Client: My target is the HopJ type III effector protein: MAQALLEQLKNGQAKFADVMSYIEQHYTHTPTAFQNGAQHNASTENQGSAKVFSFAQLNGLNPEDTLALFAEHYAVVLATPESTDHQNIRQFMQHGWQGIKFEGQALAAK

The starting nanobody is: QVQLVETGGGLVQAGGSLRLSCAASGRNISDFIVAWFRQAPGTEREFVALILRNDFTYYADSVKGRFVISRDNDKNMAYLQMNSLKSEDTAIYYCGALDSKDLFGRKFRFKYAYWGQGTQVTVSS

Backbone model:
Amino acid sequence: MAQALLEQLKNGQAKFADVMSYIEQHYTHTPTAFQNGAQHNASTENQGSAKVFSFAQLNGLNPEDTLALFAEHYAVVLATPESTDHQNIRQFMQHGWQGIKFEGQALAAK
Amino acid sequence: QVQLVETGGGLVQAGGSLRLSCAASGRNISDFIVAWFRQAPGTEREFVALILRNDFTYYADSVKGRFVISRDNDKNMAYLQMNSLKSEDTAIYYCGALDSKDLFGRKFRFKYAYWGQGTQVTVSS
Repeated sequence: MAQALLEQLKNGQAKFADVMSYIEQHYTHTPTAFQNGAQHNASTENQGSAKVFSFAQLNGLNPEDTLALFAEHYAVVLATPESTDHQNIRQFMQHGWQGIKFEGQALAAK
Repeated sequence: QVQLVETGGGLVQAGGSLRLSCAASGRNISDFIVAWFRQAPGTEREFVALILRNDFTYYADSVKGRFVISRDNDKNMAYLQMNSLKSEDTAIYYCGALDSKDLFGRKFRFKYAYWGQGTQVTVSS
């Protein structure tokens, strides 16, 4: 399922919007709250991250491939170690899957 | 510890090409996220390109489509192929390495701890 998306990202040509479109094509999203390390995300917040983490969990992706789904946003984080933006990416880099707890089901396969 | 040495810089006419090399020693380059940064006089260091351990690549918008980052784990080298060079690409180019064990291991440390000395790229118009 995820292999084609990861290959497009691997060549550096896909953007985060393409990841979002791919997930929305294959899954119905329900806004869902989740904890990510120290970052609490209400169901009205950061739902792009909810889609990435839920998609990655459903497809059994390791942390490194999961972070790659953030595309250019992951690159911004990697370029700026001292910054505090993109907290869901930075928290997942630190805590991995152990820091993720969803309060419901964010994605349902179509 | 890993040591990094950049080579391949020089003077080139606008529109030309250069290939920068980053030679690693002491440890395998395959253990790292490798990034190229550049710095022109009087400016902040600017991200150029990076390559992940799983070979995903990312580029700054200013170089996308013109630069290609790559890695050869057997030769312990990373490369930056720079095409269609412009005067605004003039800078000292540095390769930096982030140990992936520092991200996903027990001791989290998000830092490019290893840098080369830099190589000058000068693009004449």

What does the site look like?

Consultant: It is mostly helical. In the binder's CDR2, F56 rests against target L9, K10 and A68, Y58 against A75, and L50 against L78. Framework F47 meets target A79, while CDR3 covers target P63, E64, L67, V77, L78, P81, M93 and Q94. Numbering is sequential along each chain, not by an antibody scheme. All structures and binding outcomes here are computed, not measured.

Client: The first step makes the replacements R53P and Y112F. Binder R53 grazes target E64; Y112 contacts target P81 and hydrogen-bonds to the L78 backbone.

Consultant: This ranks lower than the start, which remains the baseline, our best design so far. The binder sits differently, with P53 on target G12 and F112 on A79. Losing the tyrosine's hydrogen bond may contribute, as may proline's constraint on CDR2.

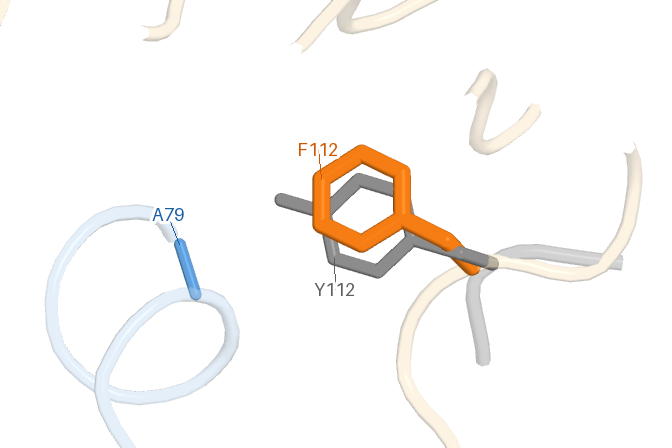
Y112F near target A79, with the old side chain gray, the new one orange and target residues blue. Here and below, any dashes link polar atoms that lie close in one sampled model; the discussion ignores those that don't recur across predictions.

Client: What about I33F with F108Y? I33, in CDR1, brushes target L78, and F108 lies against M93 and Q94.

Consultant: Predicted affinity decreases sharply. In an altered pose, F33 meets target G12 and Y108 scarcely reaches L78. Either added bulk or added polarity could upset the original fit.

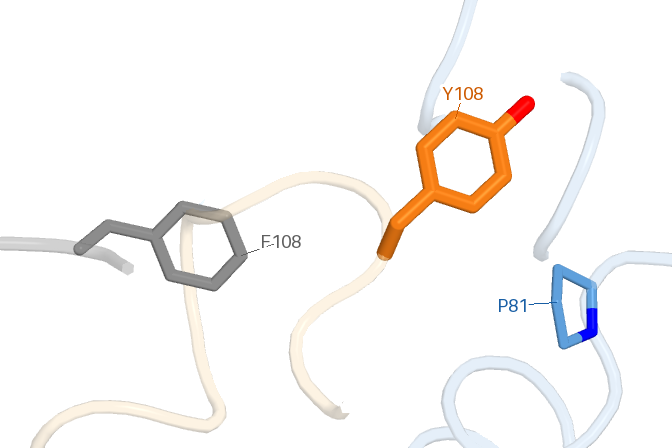
F108Y, shown with target P81.

Client: And Y58K with L103F? Y58 covers target A75, and L103, in CDR3, touches M93.

Consultant: The pair is predicted to be very damaging. No reliable placement emerges, so there are no new contacts to interpret. A flexible, charged lysine is plausibly a poor substitute for a ring lying on alanine.

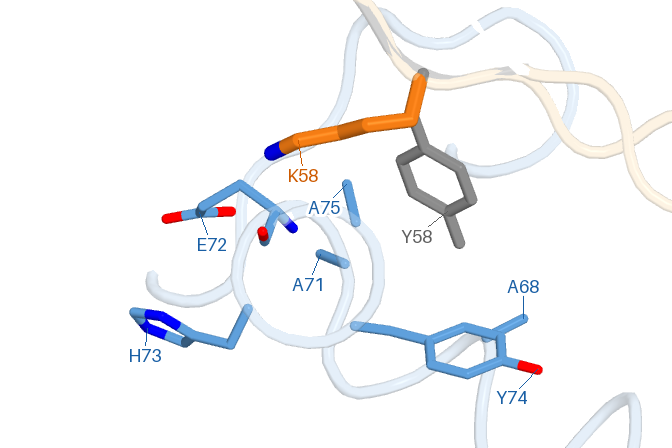
Y58K overlaid on the baseline pose, near target A71, Y74 and A75.

Client: Next come D55G, F108L and F110D. D55 skims target K10, F108 contacts M93 and Q94, and F110 spans V77, L78, P81 and M93.

Consultant: That is computed to be unfavorable. D110 finds no stable partner, and the binder shifts, moving L108 onto target V77 and P81 and taking F56 off L9 and K10. A carboxylate probably suits the nonpolar patch poorly.

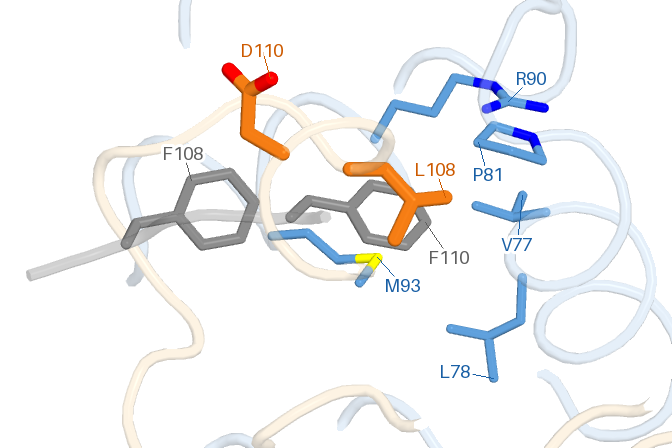
F110D and F108L with target V77, L78, P81 and M93.

Client: Suppose D55G and F108L come with R106A instead? Binder R106 has no consistent contact.

Consultant: The variant is inferior by the score. The A106 backbone hydrogen-bonds to target Q94, while L108 touches R90 and Q94 but leaves M93. Losing the ring's coverage of methionine may outweigh the new bond.

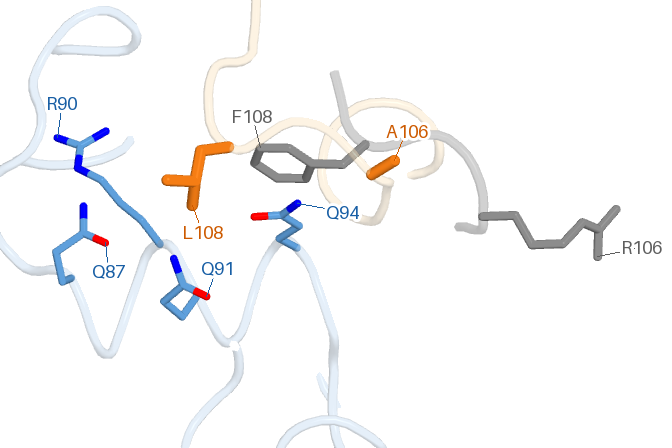
F108L and R106A near target R90 and Q94.

Client: How about D55G, Y58F and F110Y? D55 is at the edge of target K10, Y58 on A75, and F110 on the patch around V77.

Consultant: This step ranks lower. F58 contacts target A71 and A75, but Y110 only grazes P81, and F108 loses M93. The cost of burying a hydroxyl may keep Y110 out of the patch.

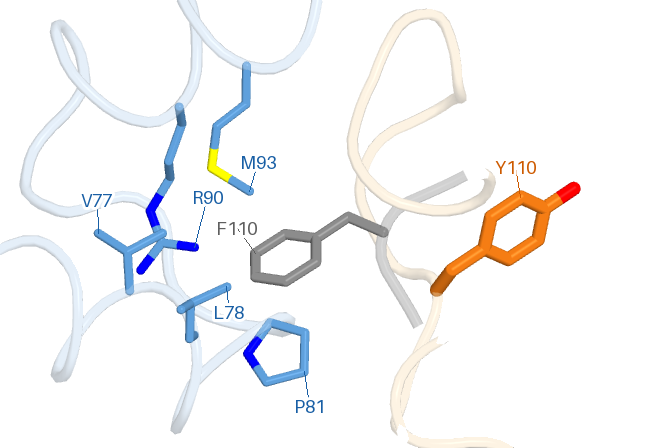
F110Y with target V77, L78, P81 and M93.

Client: What happens with R53H and F56D? R53 lightly touches target E64, and F56 covers L9, K10 and A68.

Consultant: Predicted affinity decreases greatly, and the model settles on no dependable pose. Aspartate likely cannot replace a ring's packing against leucine and alanine, though R53H may contribute.

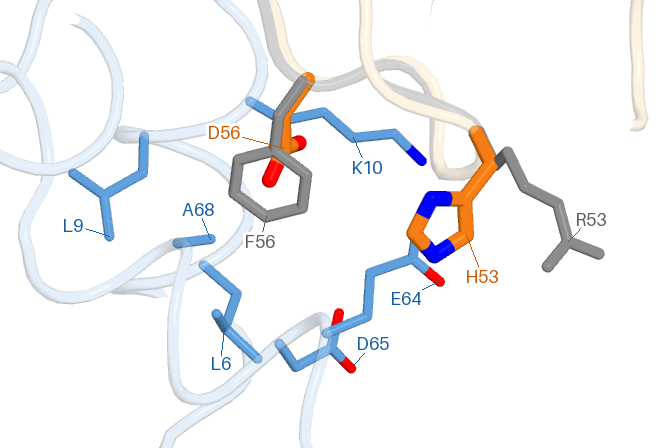
F56D and R53H overlaid on the baseline pose, near target L9, K10, E64 and A68.

Client: Now F110L with Y112W. F110 contacts target V77, L78, P81 and M93; Y112 touches P81 and bonds to the L78 backbone.

Consultant: This is predicted to be advantageous, and both replacements enter the baseline. L110 retains target P81 and M93, while W112 keeps the backbone bond and leans on L78. Binder T57 gains a hydrogen bond to the target's K10 backbone. Leucine preserves nonpolar character and tryptophan offers a donor on a broader ring, so either could help.

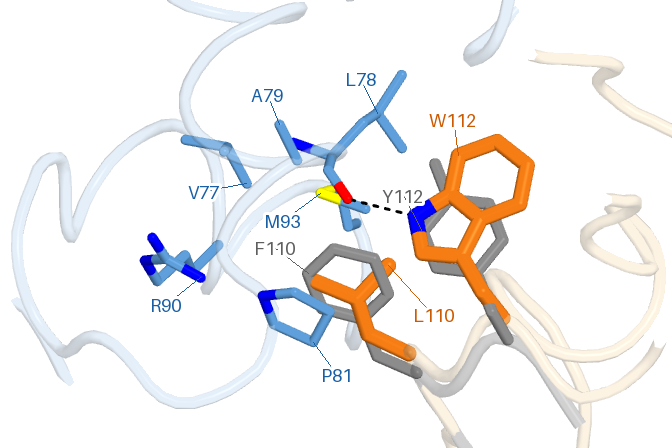
F110L and Y112W beside target L78, P81 and M93.

Client: From there, F56Y and L110G? F56 now touches target L6, L9, K10 and A68, and L110 touches P81 and M93.

Consultant: The result ranks far lower. The binder reorients, with Y56 on target K15 and G110 hardly reaching L78. Removing the leucine side chain may take away a hydrophobic anchor.

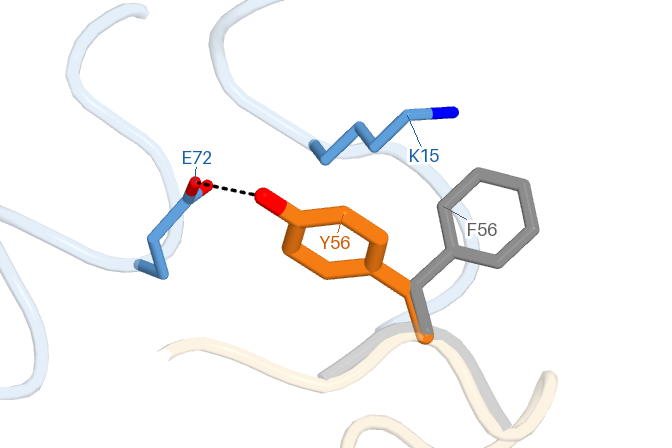
F56Y with target K15 and E72.

Client: What if F56Y, at that same spot by target L9 and K10, accompanies R106G and K107R? Neither CDR3 residue has a lasting contact.

Consultant: Predicted affinity increases, and all three are carried forward. Y56 stays on target L9, K10 and A68 and hydrogen-bonds to D65. The G106 backbone bonds to target Q94, while R107 stays unengaged. The hydroxyl has a partner, and glycine may let the loop approach closely. This also suggests that L110G is the previous step's main problem.

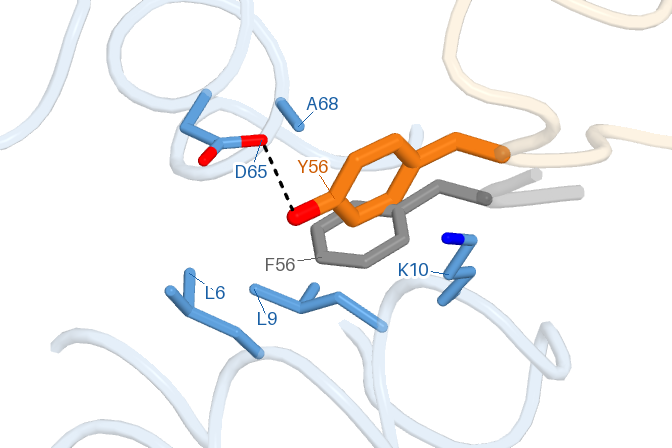
F56Y among target L9, K10, D65 and A68.

Client: Next, F104Y and R109A. F104 nestles among target P63, E64, L67, F92, M93 and G96, with a backbone bond to M93. R109 has no regular partner.

Consultant: These are computed to be unfavorable. Neither new residue holds a contact. The hydroxyl may disturb this largely nonpolar pocket, or R109 may support the loop indirectly.

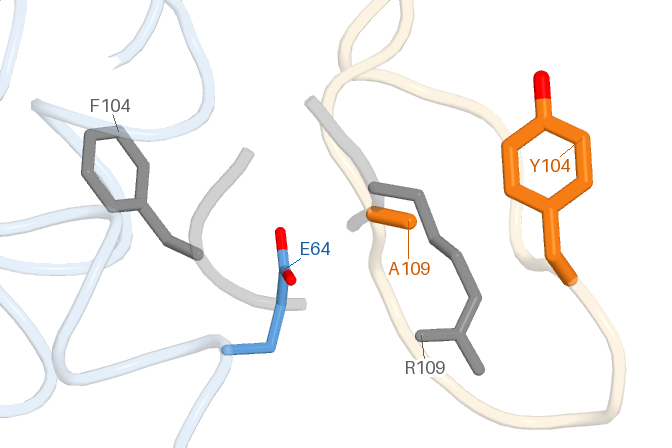
F104Y and R109A with target E64.

Client: And F104W in that pocket, with L52Y? Binder L52 rests on target Y74.

Consultant: That design is far inferior by the score. Y52 still meets target Y74, but W104 lacks the contacts with F92 and G96 and the backbone bond to M93. Tryptophan may be too large to seat fully.

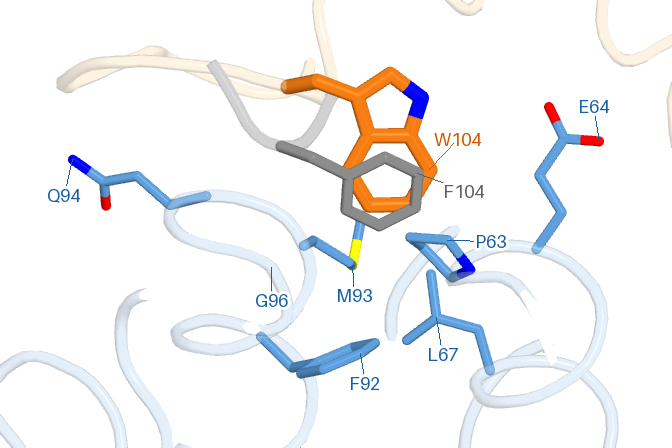
F104W with target P63, L67, F92, M93 and G96.

Client: What about F104Y with G105L? Next to the pocket residue, G105 bonds backbone to backbone with target Q94.

Consultant: They are predicted to be severely damaging. The pose changes: Y104 moves to target K10, E64 and A68, and the L105 backbone bonds to E64. The turn against Q94 may need glycine's small size or flexibility.

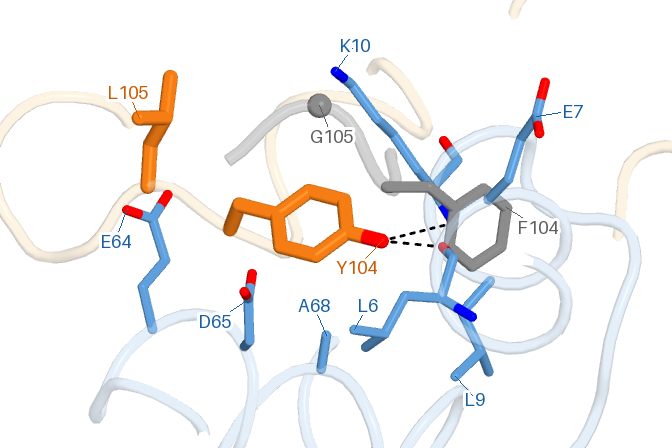
F104Y and G105L near target K10, E64 and A68.

Client: Then Y56F and G106A? Y56 hydrogen-bonds to target D65, and G106 to Q94.

Consultant: Predicted affinity decreases. F56 still packs but cannot bond to target D65, A106 disengages, and F104 loses its backbone bond to M93. The missing bonds probably matter, although the two replacements cannot be separated.

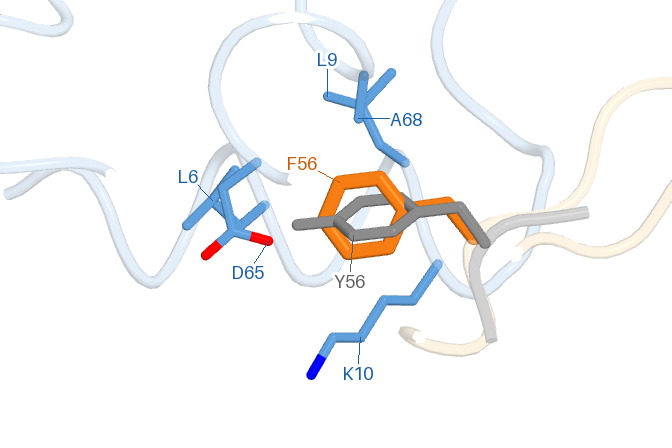
Y56F beside target L9, K10, D65 and A68.

Client: How do L52T and D55G fare? L52 lies on target Y74, and D55 just reaches K10.

Consultant: They rank higher and join the baseline. T52 only brushes target Y74, and G55 remains marginal at K10, so the contacts do not explain the gain. Glycine might ease the CDR2 turn.

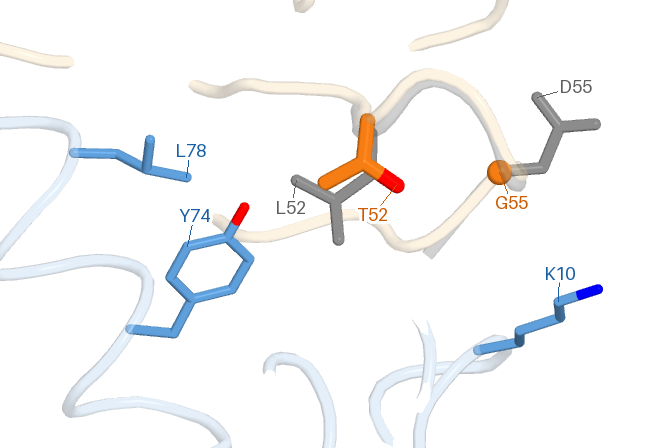
L52T and D55G with target K10, Y74 and L78.

Client: Consider Y58K and G106I. Y58 now covers target A71, Y74 and A75, while G106 bonds to Q94.

Consultant: This is computed to be strongly unfavorable. The binder docks differently, with K58 on target V76 and I106 glancing off E64. Lost aromatic packing and a crowded CDR3 turn are both plausible causes.

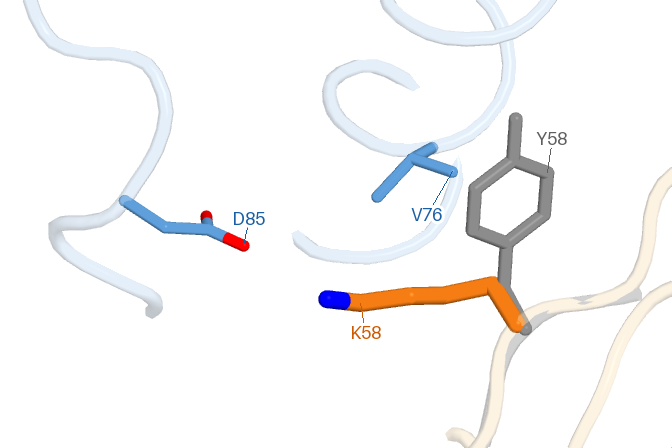
Y58K with target V76 and D85.

Client: What of N54G with F104Y? N54 touches target E64 and hydrogen-bonds to K10 and D65; F104 fills the pocket by L67.

Consultant: The pair is predicted to be tolerated, ranking about level, and the baseline stays. The G54 backbone bonds to target E64. Y104 keeps P63, L67, G96 and its bond to M93, though not E64 or F92. Tyrosine can apparently fit here, depending on the accompanying replacements.

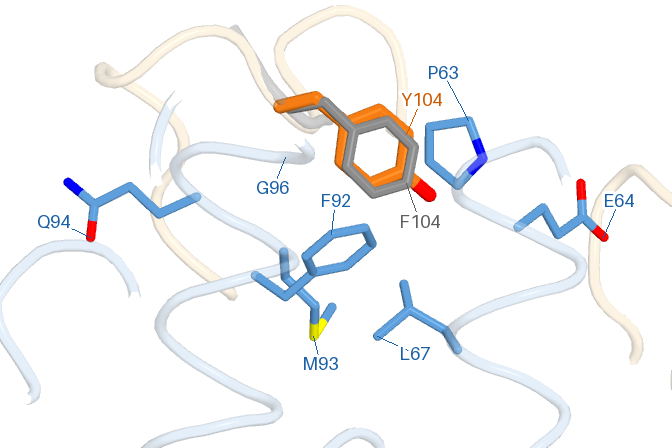
F104Y among target P63, L67, M93 and G96.

Client: And L103F, F104Y and F108P together? All three old residues touch target M93, and F108 also meets Q94.

Consultant: Predicted affinity decreases steeply. F103 stays on target M93, but Y104 keeps only P63, and P108 scarcely meets Q94. Binder G105 and G106 each lose a bond to Q94, suggesting that proline or the added bulk distorts the loop.

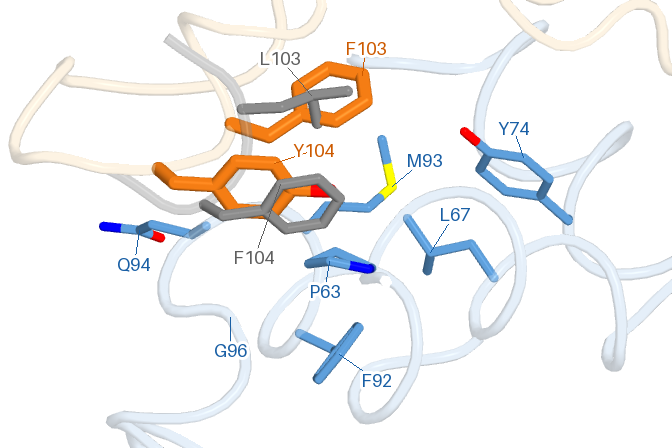
F104Y and L103F near target P63, L67 and M93.

Client: What about N54Q and F108I? N54 bonds to target K10 and D65, and F108 lies across M93 and Q94.

Consultant: The variant ranks much lower. Q54 touches target E64 without those bonds, I108 has no stable contact, and F104 loses F92, G96 and its bond to M93. Glutamine may be too long, and isoleucine may lack the ring's reach.

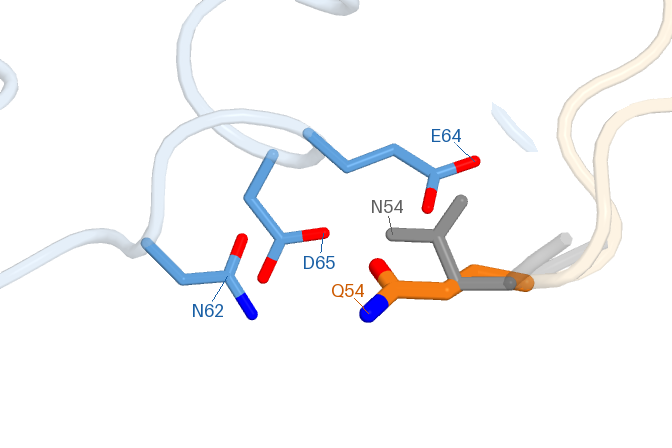
N54Q with target N62, E64 and D65.

Client: Which design is best overall?

Consultant: The one carrying L52T, D55G, F56Y, R106G, K107R, F110L and Y112W, which ranks far higher than the start: QVQLVETGGGLVQAGGSLRLSCAASGRNISDFIVAWFRQAPGTEREFVALITRNGYTYYADSVKGRFVISRDNDKNMAYLQMNSLKSEDTAIYYCGALDSKDLFGGRFRLKWAYWGQGTQVTVSS

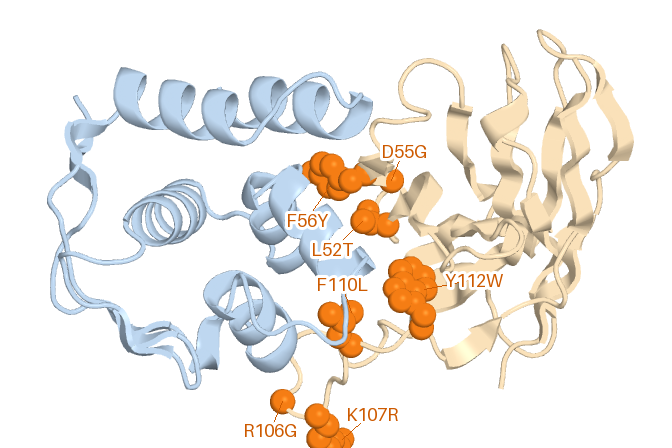
The whole final complex, with the target pale blue, the binder pale orange and side chains that differ from the start as orange spheres.

Client: So what does this target want from a binder?

Consultant: The predictions favor nonpolar packing bordered by hydrogen bonds. In CDR3, that means F104 in the pocket lined by target P63, L67, F92 and M93, with L103 and F108 also covering M93. Glycines at 105 and 106 offer their backbones to target Q94. A hydrophobic residue such as L110 suits the target's V77, L78 and P81 patch, and W112 supplies a donor to the L78 backbone.

In CDR2, they favor rings at 56 and 58: Y56 over target L9, K10 and A68, and Y58 over A71, Y74 and A75. Binder N54 and Y56 both bond to target D65, while R53 forms a salt bridge with E64.

They disfavor designs with charged residues at 56, 58 or 110, glycine or tyrosine at 110, tryptophan at 104, bulky aliphatic residues at 105 or 106, or a substitute for F108. Because every step combines replacements, each single-position preference remains an inference.